Engineer: Which surface of the target does this nanobody cover? The target is an oxidoreductase molybdopterin-binding domain-containing protein from Nitrospiraceae.

Target: MQSLYFTRKTLTQLPSAHQVFELPTLMPGMNVRGVKLQALLDVVTLNVGADHVTFESQDGKFSACLTIKQAADFGILVYEQDGASFPSERGGPFRLVTPGLGDLCANVKQVGRVIFSKGLIPDSRPPQACPEKE

Starting nanobody: DVQLVESGGGLVQAGGSLGLSCAASGTDPDIPRQGWYRQAPGKQREMVATSNRFGKKNYADSAKGRFTISRDNAKNTVYLQMNSLKPEDTAVYYCNYLELLDDGKLEDYWGQGTQVTVSS

Backbone model:
């Protein structure tokens, strides 16, 4: 098991090609900044065999477990609005969204823990929202 | 301590081919992201190719169709196959590894470079 630590400064320093300055479906017209999870995952050294990542809210009431490939392909970590920390009332300071994977699959407000694992960890999402294979 | 060692450089005629390799030590075999950069005399260092752990590859426009990045995780080694070489490919080629540390800092690691010279 491996927990990931990062700050807003960490995310701003990730490559500019992966920075996202609009979310037209989920946050239309808002001056937000996020980063594609691909950029963050590209710089994390993982324990051997890790293939899943779990995002858990600070209060522990919501979590989403994704394959690392799903997180890389679809995940965006929103961390700024109007040049400041992403506000708590919108799910800040860090909010995971997955455009194209559907809001029901992963939309984790107030991300508190990011955990890598070998294999799926049960999460708080309804089973039919994100299909899994056994 | 992480160390990167490039090899495979040399002198080649235009139209020729070279294979570069970059061996990494002092890190886990599942290195997240690796890249090849180059620097010609009097120019800034530029990206040539990158590859991540999922096999997603990016190439500079000058390299597309001629260069291929690949990796062998068992050997902790990344390769750059360069075909159809041109004199403008003459440069020192560096491999690069970018890592997120436990304290949230991003750390760059660079090799010492390998010279590629393409004669006309």
């Amino acid at each position: 098991m491996q927990s990931l630590y990062f700050t807003r400064k960490t995310l701003t320093q990730l490559p500019s090609a992966h920075q996202v300055f609009e979310l037209p479906t989920l946050m239309p017209g808002m001056n937000v900044r996020g980063v594609k999870l691909q950029a963050l995952l590209d710089v994390v050294t993982l324990n051997v065999g890790a293939d899943h990542v779990t995002f858990e809210s600070q209060d522990g009431k919501f979590s989403a477990c994704l394959t690392i490939k799903q997180a890389a392909d679809f995940g965006i970590l929103v961390y700024e609005q109007d040049g400041a920390s992403f506000p708590s009332e919108r799910g800040g300071p860090f909010r995971l969204v997955t455009p194209g994977l559907g809001d029901l699959c992963a939309n984790v407000k107030q991300v508190g823990r990011v955990i890598f694992s070998k294999g799926l960890i049960p999460d708080s999402r309804p089973p039919q929202a994100c299909p899994e294979k056994e | 301590d992480v160390q990167l060692v490039e090899s495979g450089g040399g002198l080649v005629q235009a139209g020729g081919s070279l294979g570069l390799s970059c061996a990494a030590s002092g890190t886990d075999p599942d290195i997240p992201r690796q890249g090849w950069y180059r620097q010609a005399p009097g120019k800034q260092r530029e990206m040539v190719a990158t590859s991540n752990r999922f096999g997603k590859k990016n190439y500079a426009d000058s390299a597309k169709g001629r260069f291929t990045i690949s990796r062998d995780n068992a050997k902790n080694t990344v390769y750059l196959q360069m075909n159809s070489l041109k004199p403008e490919d003459t440069a020192v080629y560096y491999c690069n590894y970018l890592e997120l540390l436990d304290d949230g800092k991003l750390e760059d690691y660079w090799g010492q470079g390998t010279q590629v010279t393409v004669s006309s």

Analyst: It covers a patch of helix, loop and strand centred on target D42, V43, V44 and T45. The binder's CDR1 rests P32 on this stretch, while CDR2 hydrogen-bonds to target D42 through N52. From CDR3, L98, L100 and L106 gather around target V43. Numbering is sequential along each chain, with no antibody scheme. All structures and outcomes here are computed, not measured.

Engineer: Each round makes swaps in the template, the best nanobody so far. What does P32Y+Y97F do?

Analyst: Computed binding goes down sharply. In the template, binder P32 lies against target D42, V43 and V44, and binder Y97 hydrogen-bonds to target T45. Tyrosine is much bulkier than proline, and phenylalanine lacks tyrosine's hydroxyl. The variant has no reliable placement, so its contacts are unknown.

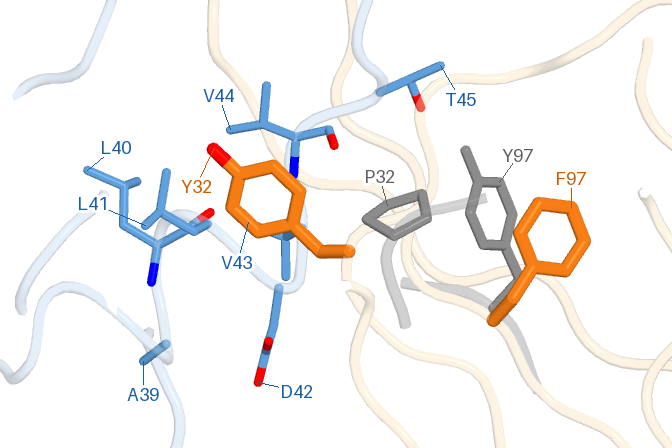
P32Y+Y97F overlaid on the template's pose near target D42 to T45, with old side chains gray, new ones orange and target residues blue. In every panel, a dashed line is a polar contact in that particular model; the text counts only contacts that most of the models share.

Engineer: And P32Y alone?

Analyst: It too is far less likely to bind, by the model, so this swap is damaging even with Y97 intact. No dependable pose emerges. Plausibly the compact proline fits against target V43 where a large ring cannot, or it holds CDR1 in shape.

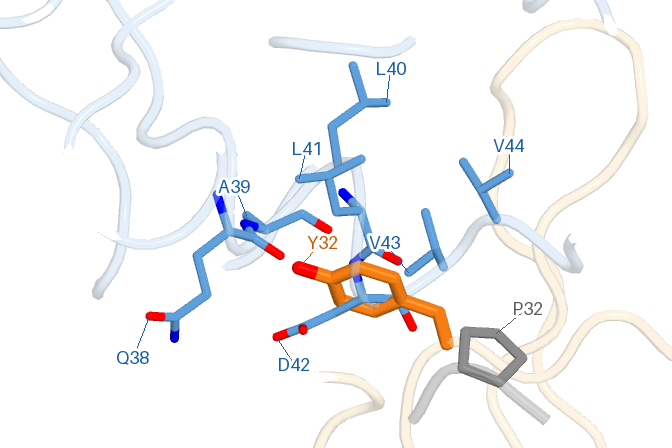
P32Y overlaid on the template's pose, beside target D42, V43 and V44.

Engineer: What about L98G+L100M in CDR3?

Analyst: Predicted binding is greatly reduced. Both binder leucines touch target V43, and L100 also meets target L4 and pairs its backbone with that of V43. Glycine removes a nonpolar side chain, and methionine replaces a branched one with a flexible one. Either might loosen the cluster, but the new arrangement is uncertain.

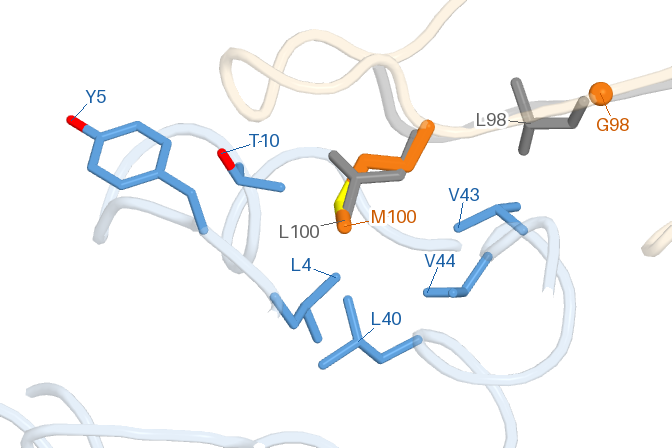
L98G+L100M with target L4, V43 and V44.

Engineer: How does L106S fare?

Analyst: It scores far below the template in the predictions. Binder L106 nestles against target Q13, L14 and V43. The serine's position is unresolved, but such a small, polar side chain probably leaves that largely greasy patch uncovered.

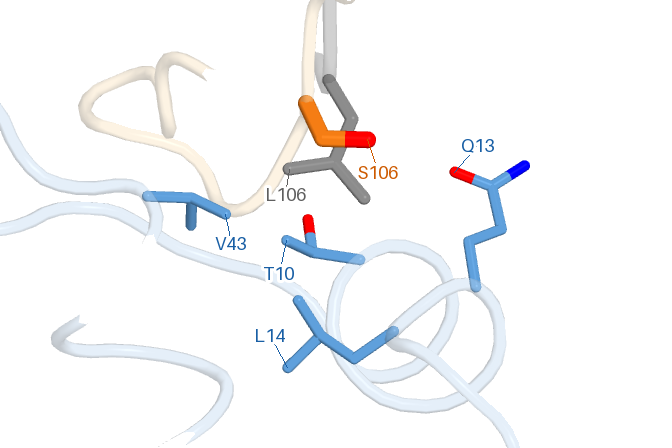
L106S on the template's pose, near target Q13, L14 and V43.

Engineer: In CDR2, what comes of F54Y+K56E?

Analyst: The pair is expected to reduce affinity severely. Binder F54 leans on target I68 and A72, and binder K56 hydrogen-bonds to target Q38. The swaps could bring a hydroxyl onto a nonpolar spot and a negative charge near target D42. Without a trustworthy pose, both ideas remain conjecture.

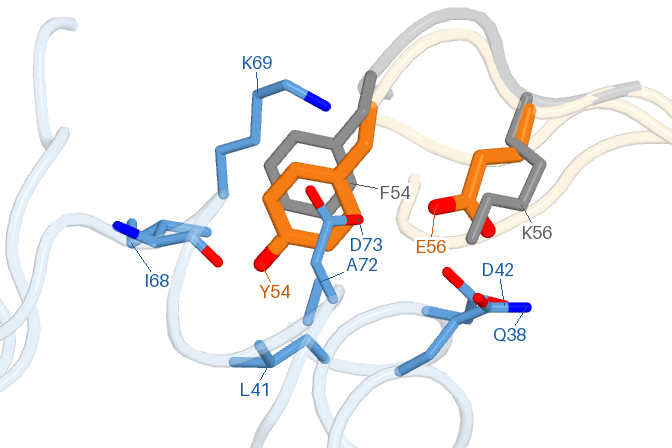
F54Y+K56E on the template's pose, with target Q38, D42, I68 and A72.

Engineer: And L98Y+G104Y?

Analyst: Computed binding drops steeply, and the model cannot place the variant with confidence. In the template, L98 touches target V43 and the backbone of G104 hydrogen-bonds to target T10. Glycine permits turns that other residues resist, so tyrosine might distort the loop, although crowding at binder position 98 is also possible.

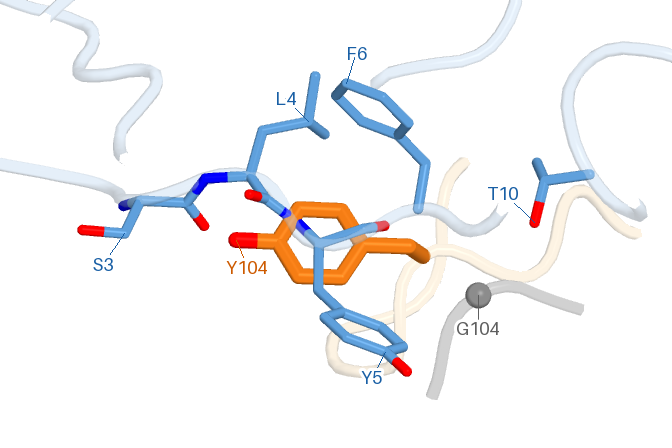
G104Y on the template's pose, near target Y5 and T10.

Engineer: What happens with L100V+D103Y?

Analyst: The model makes this one much less likely to bind. Valine is shorter than leucine and may not span target L4 and V43. Binder D103 only grazes target Y5, but an aromatic ring there could disturb the loop. The new contacts are undetermined, and neither swap can be singled out.

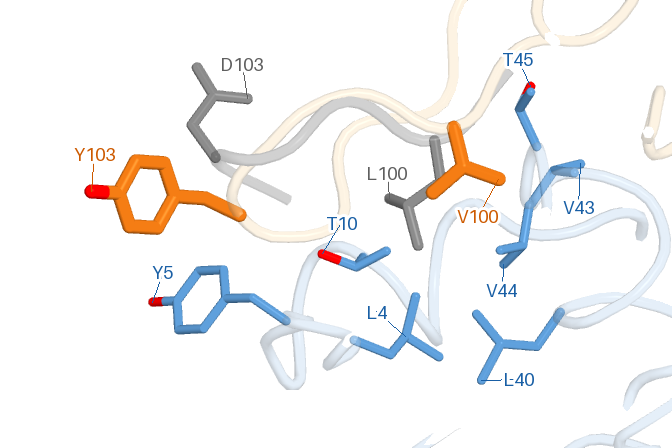
L100V+D103Y on the template's pose, beside target L4, Y5 and V43.

Engineer: How about N52Y+G104D?

Analyst: Predicted binding is heavily reduced, with no settled pose. The swaps put at risk the hydrogen bonds from binder N52 to target D42 and from the binder's G104 backbone to target T10. Bulk at the former site or charge at the latter could be responsible.

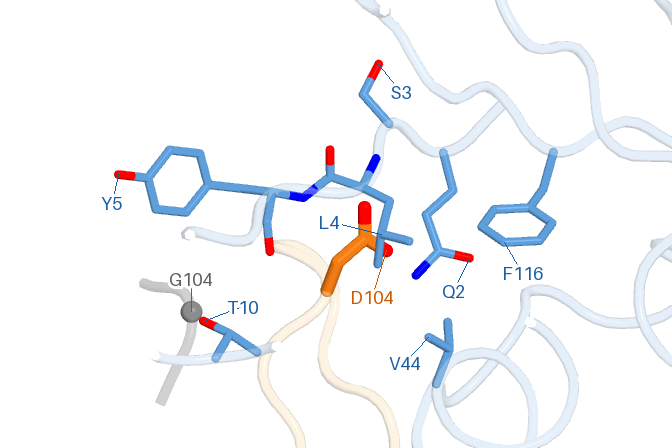
G104D on the template's pose, near target L4, Y5 and T10.

Engineer: What does D30T+G104S give?

Analyst: Computed binding goes down, though less drastically than in the earlier rounds. Binder D30 merely brushes target T45 and L46, while G104 has that backbone bond to target T10. Even serine may be unwelcome in the turn, but the pose is doubtful and D30T could contribute.

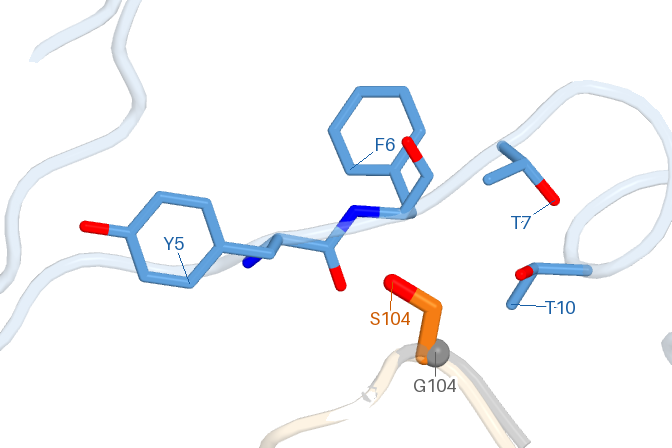
G104S with target Y5, F6, T7 and T10.

Engineer: And Y97S+L106F?

Analyst: Its predicted binding falls far below that of the template, which is still the starting design. Serine probably cannot reach target T45 as Y97 does. Phenylalanine keeps binder position 106 nonpolar, yet may fit poorly against target Q13, L14 and V43. No reliable structure distinguishes these explanations.

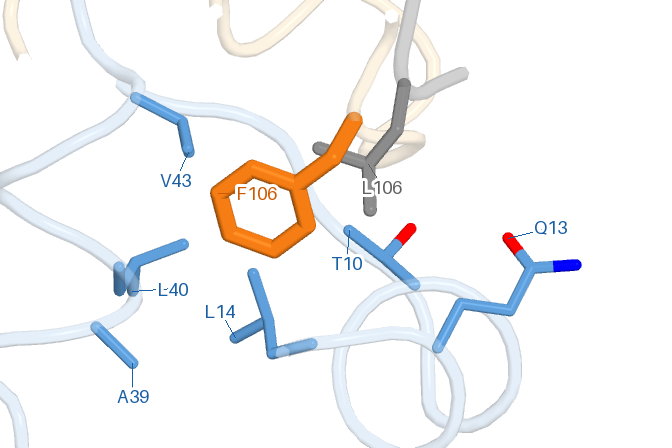
L106F on the template's pose, beside target Q13, L14 and V43.

Engineer: What follows from P29D+L98M?

Analyst: Predicted binding is improved, and this becomes the template. Binder P29 has no lasting contact, whereas D29 rests on target T45. Binder M98 keeps leucine's contact with target V43, as suits another pliable, nonpolar side chain.

Nearby, binder D30 gains a backbone-to-backbone hydrogen bond with target L46, while binder D28 and N52 lose their packing on target T45 and D42, respectively. This suggests CDR1 resettles without the proline, though either swap may supply the gain.

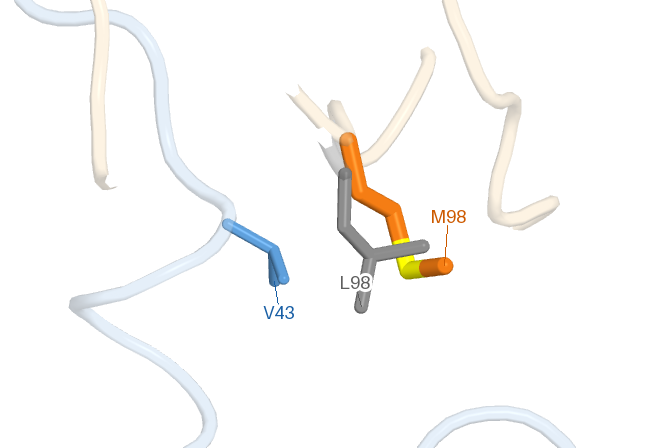
L98M beside target V43.

Engineer: On that template, what does L100I+G104L do?

Analyst: It is expected to reduce affinity greatly, and its pose is unclear. Isoleucine branches closer to the backbone than leucine, which might upset the fit of binder position 100 against target L4 and V43. Leucine at 104 adds bulk where glycine has none. The two effects cannot be separated.

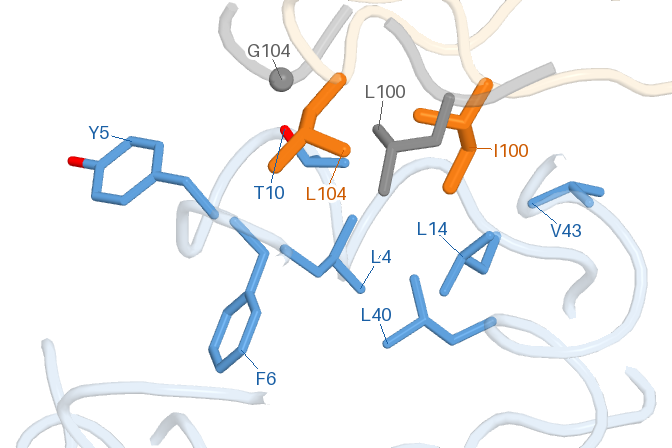
L100I+G104L with target L4, Y5, T10 and V43.

Engineer: And Y97W?

Analyst: Computed binding goes down. In this template Y97 only skims target T45, and tryptophan finds no steady contact. Binder D30 loses its backbone bond to target L46, and binder P32 and L106 lose contact with target T45 and T10, respectively. The larger ring seems to unsettle its surroundings while adding nothing.

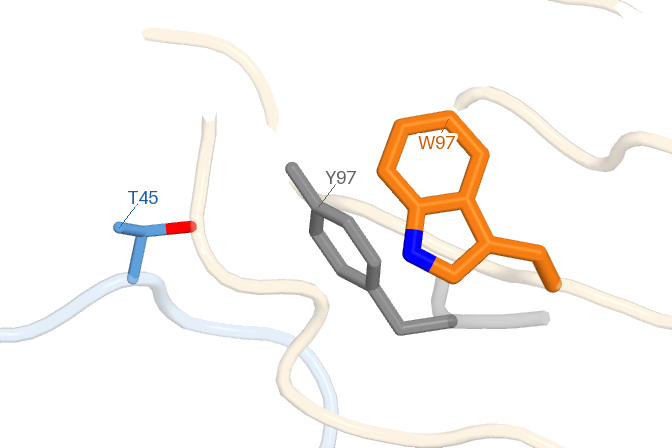
Y97W near target T45.

Engineer: How does E99R+D102F fare?

Analyst: It is more likely to bind, by the model, and both swaps carry forward. Binder D102 hardly reaches target Y5, but F102 settles among target Q2, S3, L4, V44 and F116 and pairs its backbone with Y5. Binder R99 gives up glutamate's hydrogen bond and packing with target T45, only brushing it and V43.

Elsewhere, binder R33, N52 and L100 gain packing on target V43, D42 and T10, respectively. The recent contacts of binder D29 and D30 disappear, as does the bond from binder R53 to the target's L41 backbone. Burying an aromatic ring in a partly hydrophobic site plausibly outweighs those losses, though no round isolates D102F.

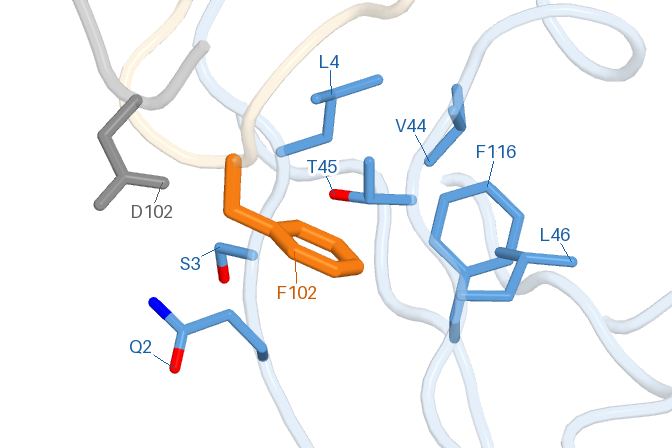
D102F among target Q2, S3, L4, V44 and F116.

Engineer: What about N52I?

Analyst: Computed binding goes up markedly, giving a new template. Binder N52 both hydrogen-bonds to target D42 and lies against it, while isoleucine keeps only the packing. Binder M98 gains contact with target P15, and binder G104 loses a backbone bond it had by now formed with target Y5.

Exposed hydrogen bonds compete with water, so a snug aliphatic contact may be worth more here. The contacts alone do not explain the size of the gain.

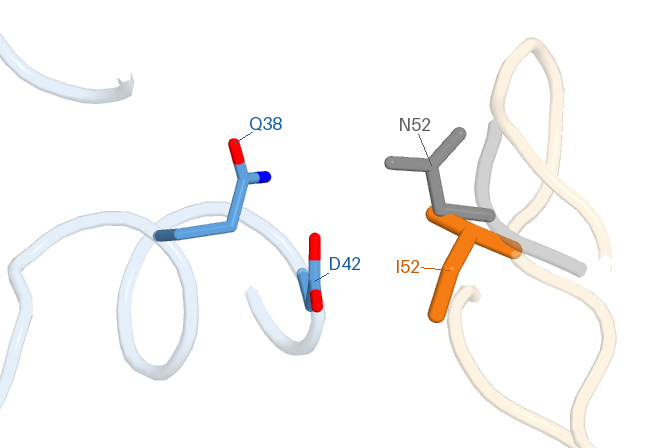
N52I with target Q38 and D42.

Engineer: And D30G+R53K?

Analyst: The pair is expected to enhance affinity and joins the template. Binder D30 at this stage touches target T45 and hydrogen-bonds to it through its backbone, whereas glycine just grazes it. Binder position 53 has only a glancing contact with T45, as arginine or lysine. The benefit may be indirect, since binder K56 now forms a salt bridge with target D42. Which swap enables that is unclear.

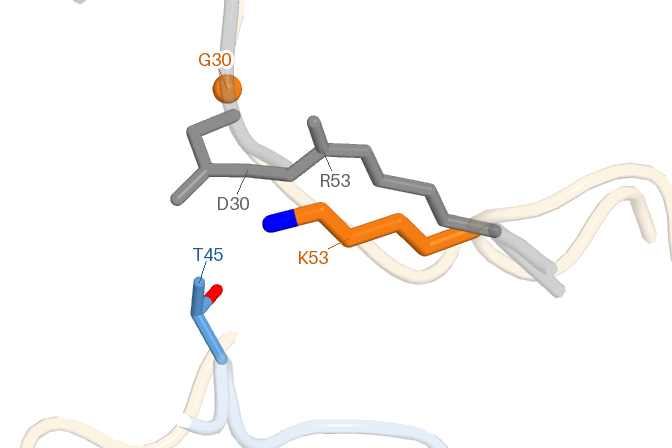
D30G+R53K near target T45.

Engineer: What does I52N+F102R do?

Analyst: Predicted binding is sharply reduced, so the template stays. Binder R102 scarcely meets target Y5, losing phenylalanine's backbone bond there and its packing on target Q2, S3, L4, V44, T45 and F116. A charged side chain seems ill suited to that site.

Binder N52 regains its hydrogen bond to target D42, but binder K56 loses the salt bridge and L100 loses contact with target T10 and V44. New packing by binder R33, F54 and K56 does not compensate. I52N reverses a swap that helps on its own, so both changes probably cost something.

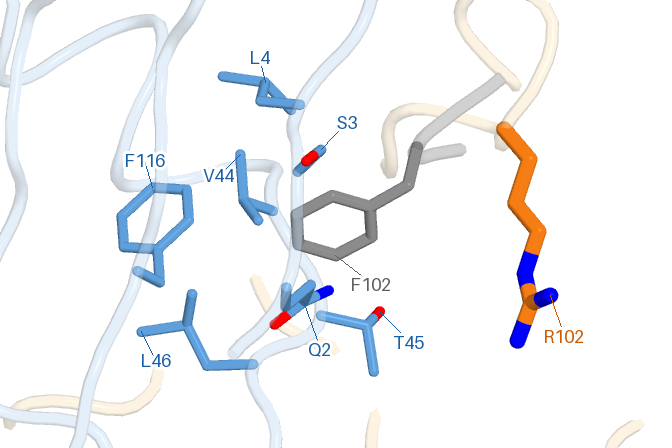
F102R among target Q2, S3, L4, V44 and F116.

Engineer: Which design is best overall?

Analyst: The one carrying P29D+D30G+N52I+R53K+L98M+E99R+D102F. In the predictions it scores far above the start, and its interface is modelled with confidence.

Final nanobody: DVQLVESGGGLVQAGGSLGLSCAASGTDDGIPRQGWYRQAPGKQREMVATSIKFGKKNYADSAKGRFTISRDNAKNTVYLQMNSLKPEDTAVYYCNYMRLLFDGKLEDYWGQGTQVTVSS

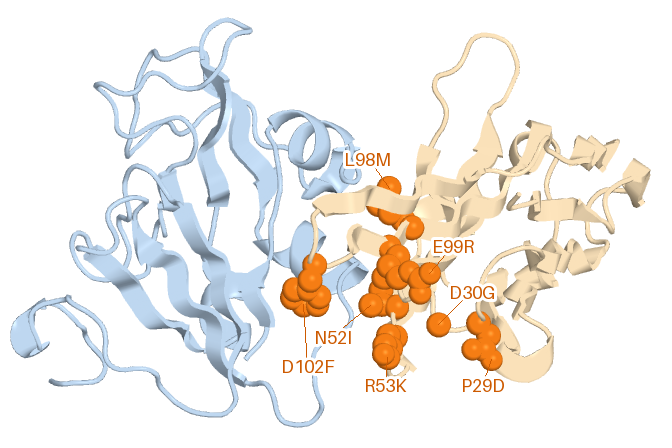
The whole final complex, with the target pale blue, the binder pale orange and side chains that differ from the start as orange spheres.

Engineer: So what does this target want from a binder?

Analyst: The predictions favor largely nonpolar cover around target V43, supplied by binder P32, M98 and L100 alongside R33, with L106 against target Q13. They favor an aromatic ring at binder 102, lying among target L4, V44 and F116, and backbone pairing from binder L100 and F102 to target V43 and Y5. At target D42, they prefer aliphatic packing from binder I52 beside the positive charge of K56.

The clearest things to avoid on the binder, judging from single swaps, are tyrosine at 32, serine at 106 and tryptophan at 97. Charged residues at 102, an acid at 56, glycine or tyrosine at 98, and replacements for L100 or G104 also accompany weaker predicted binding, though that evidence comes only from paired swaps.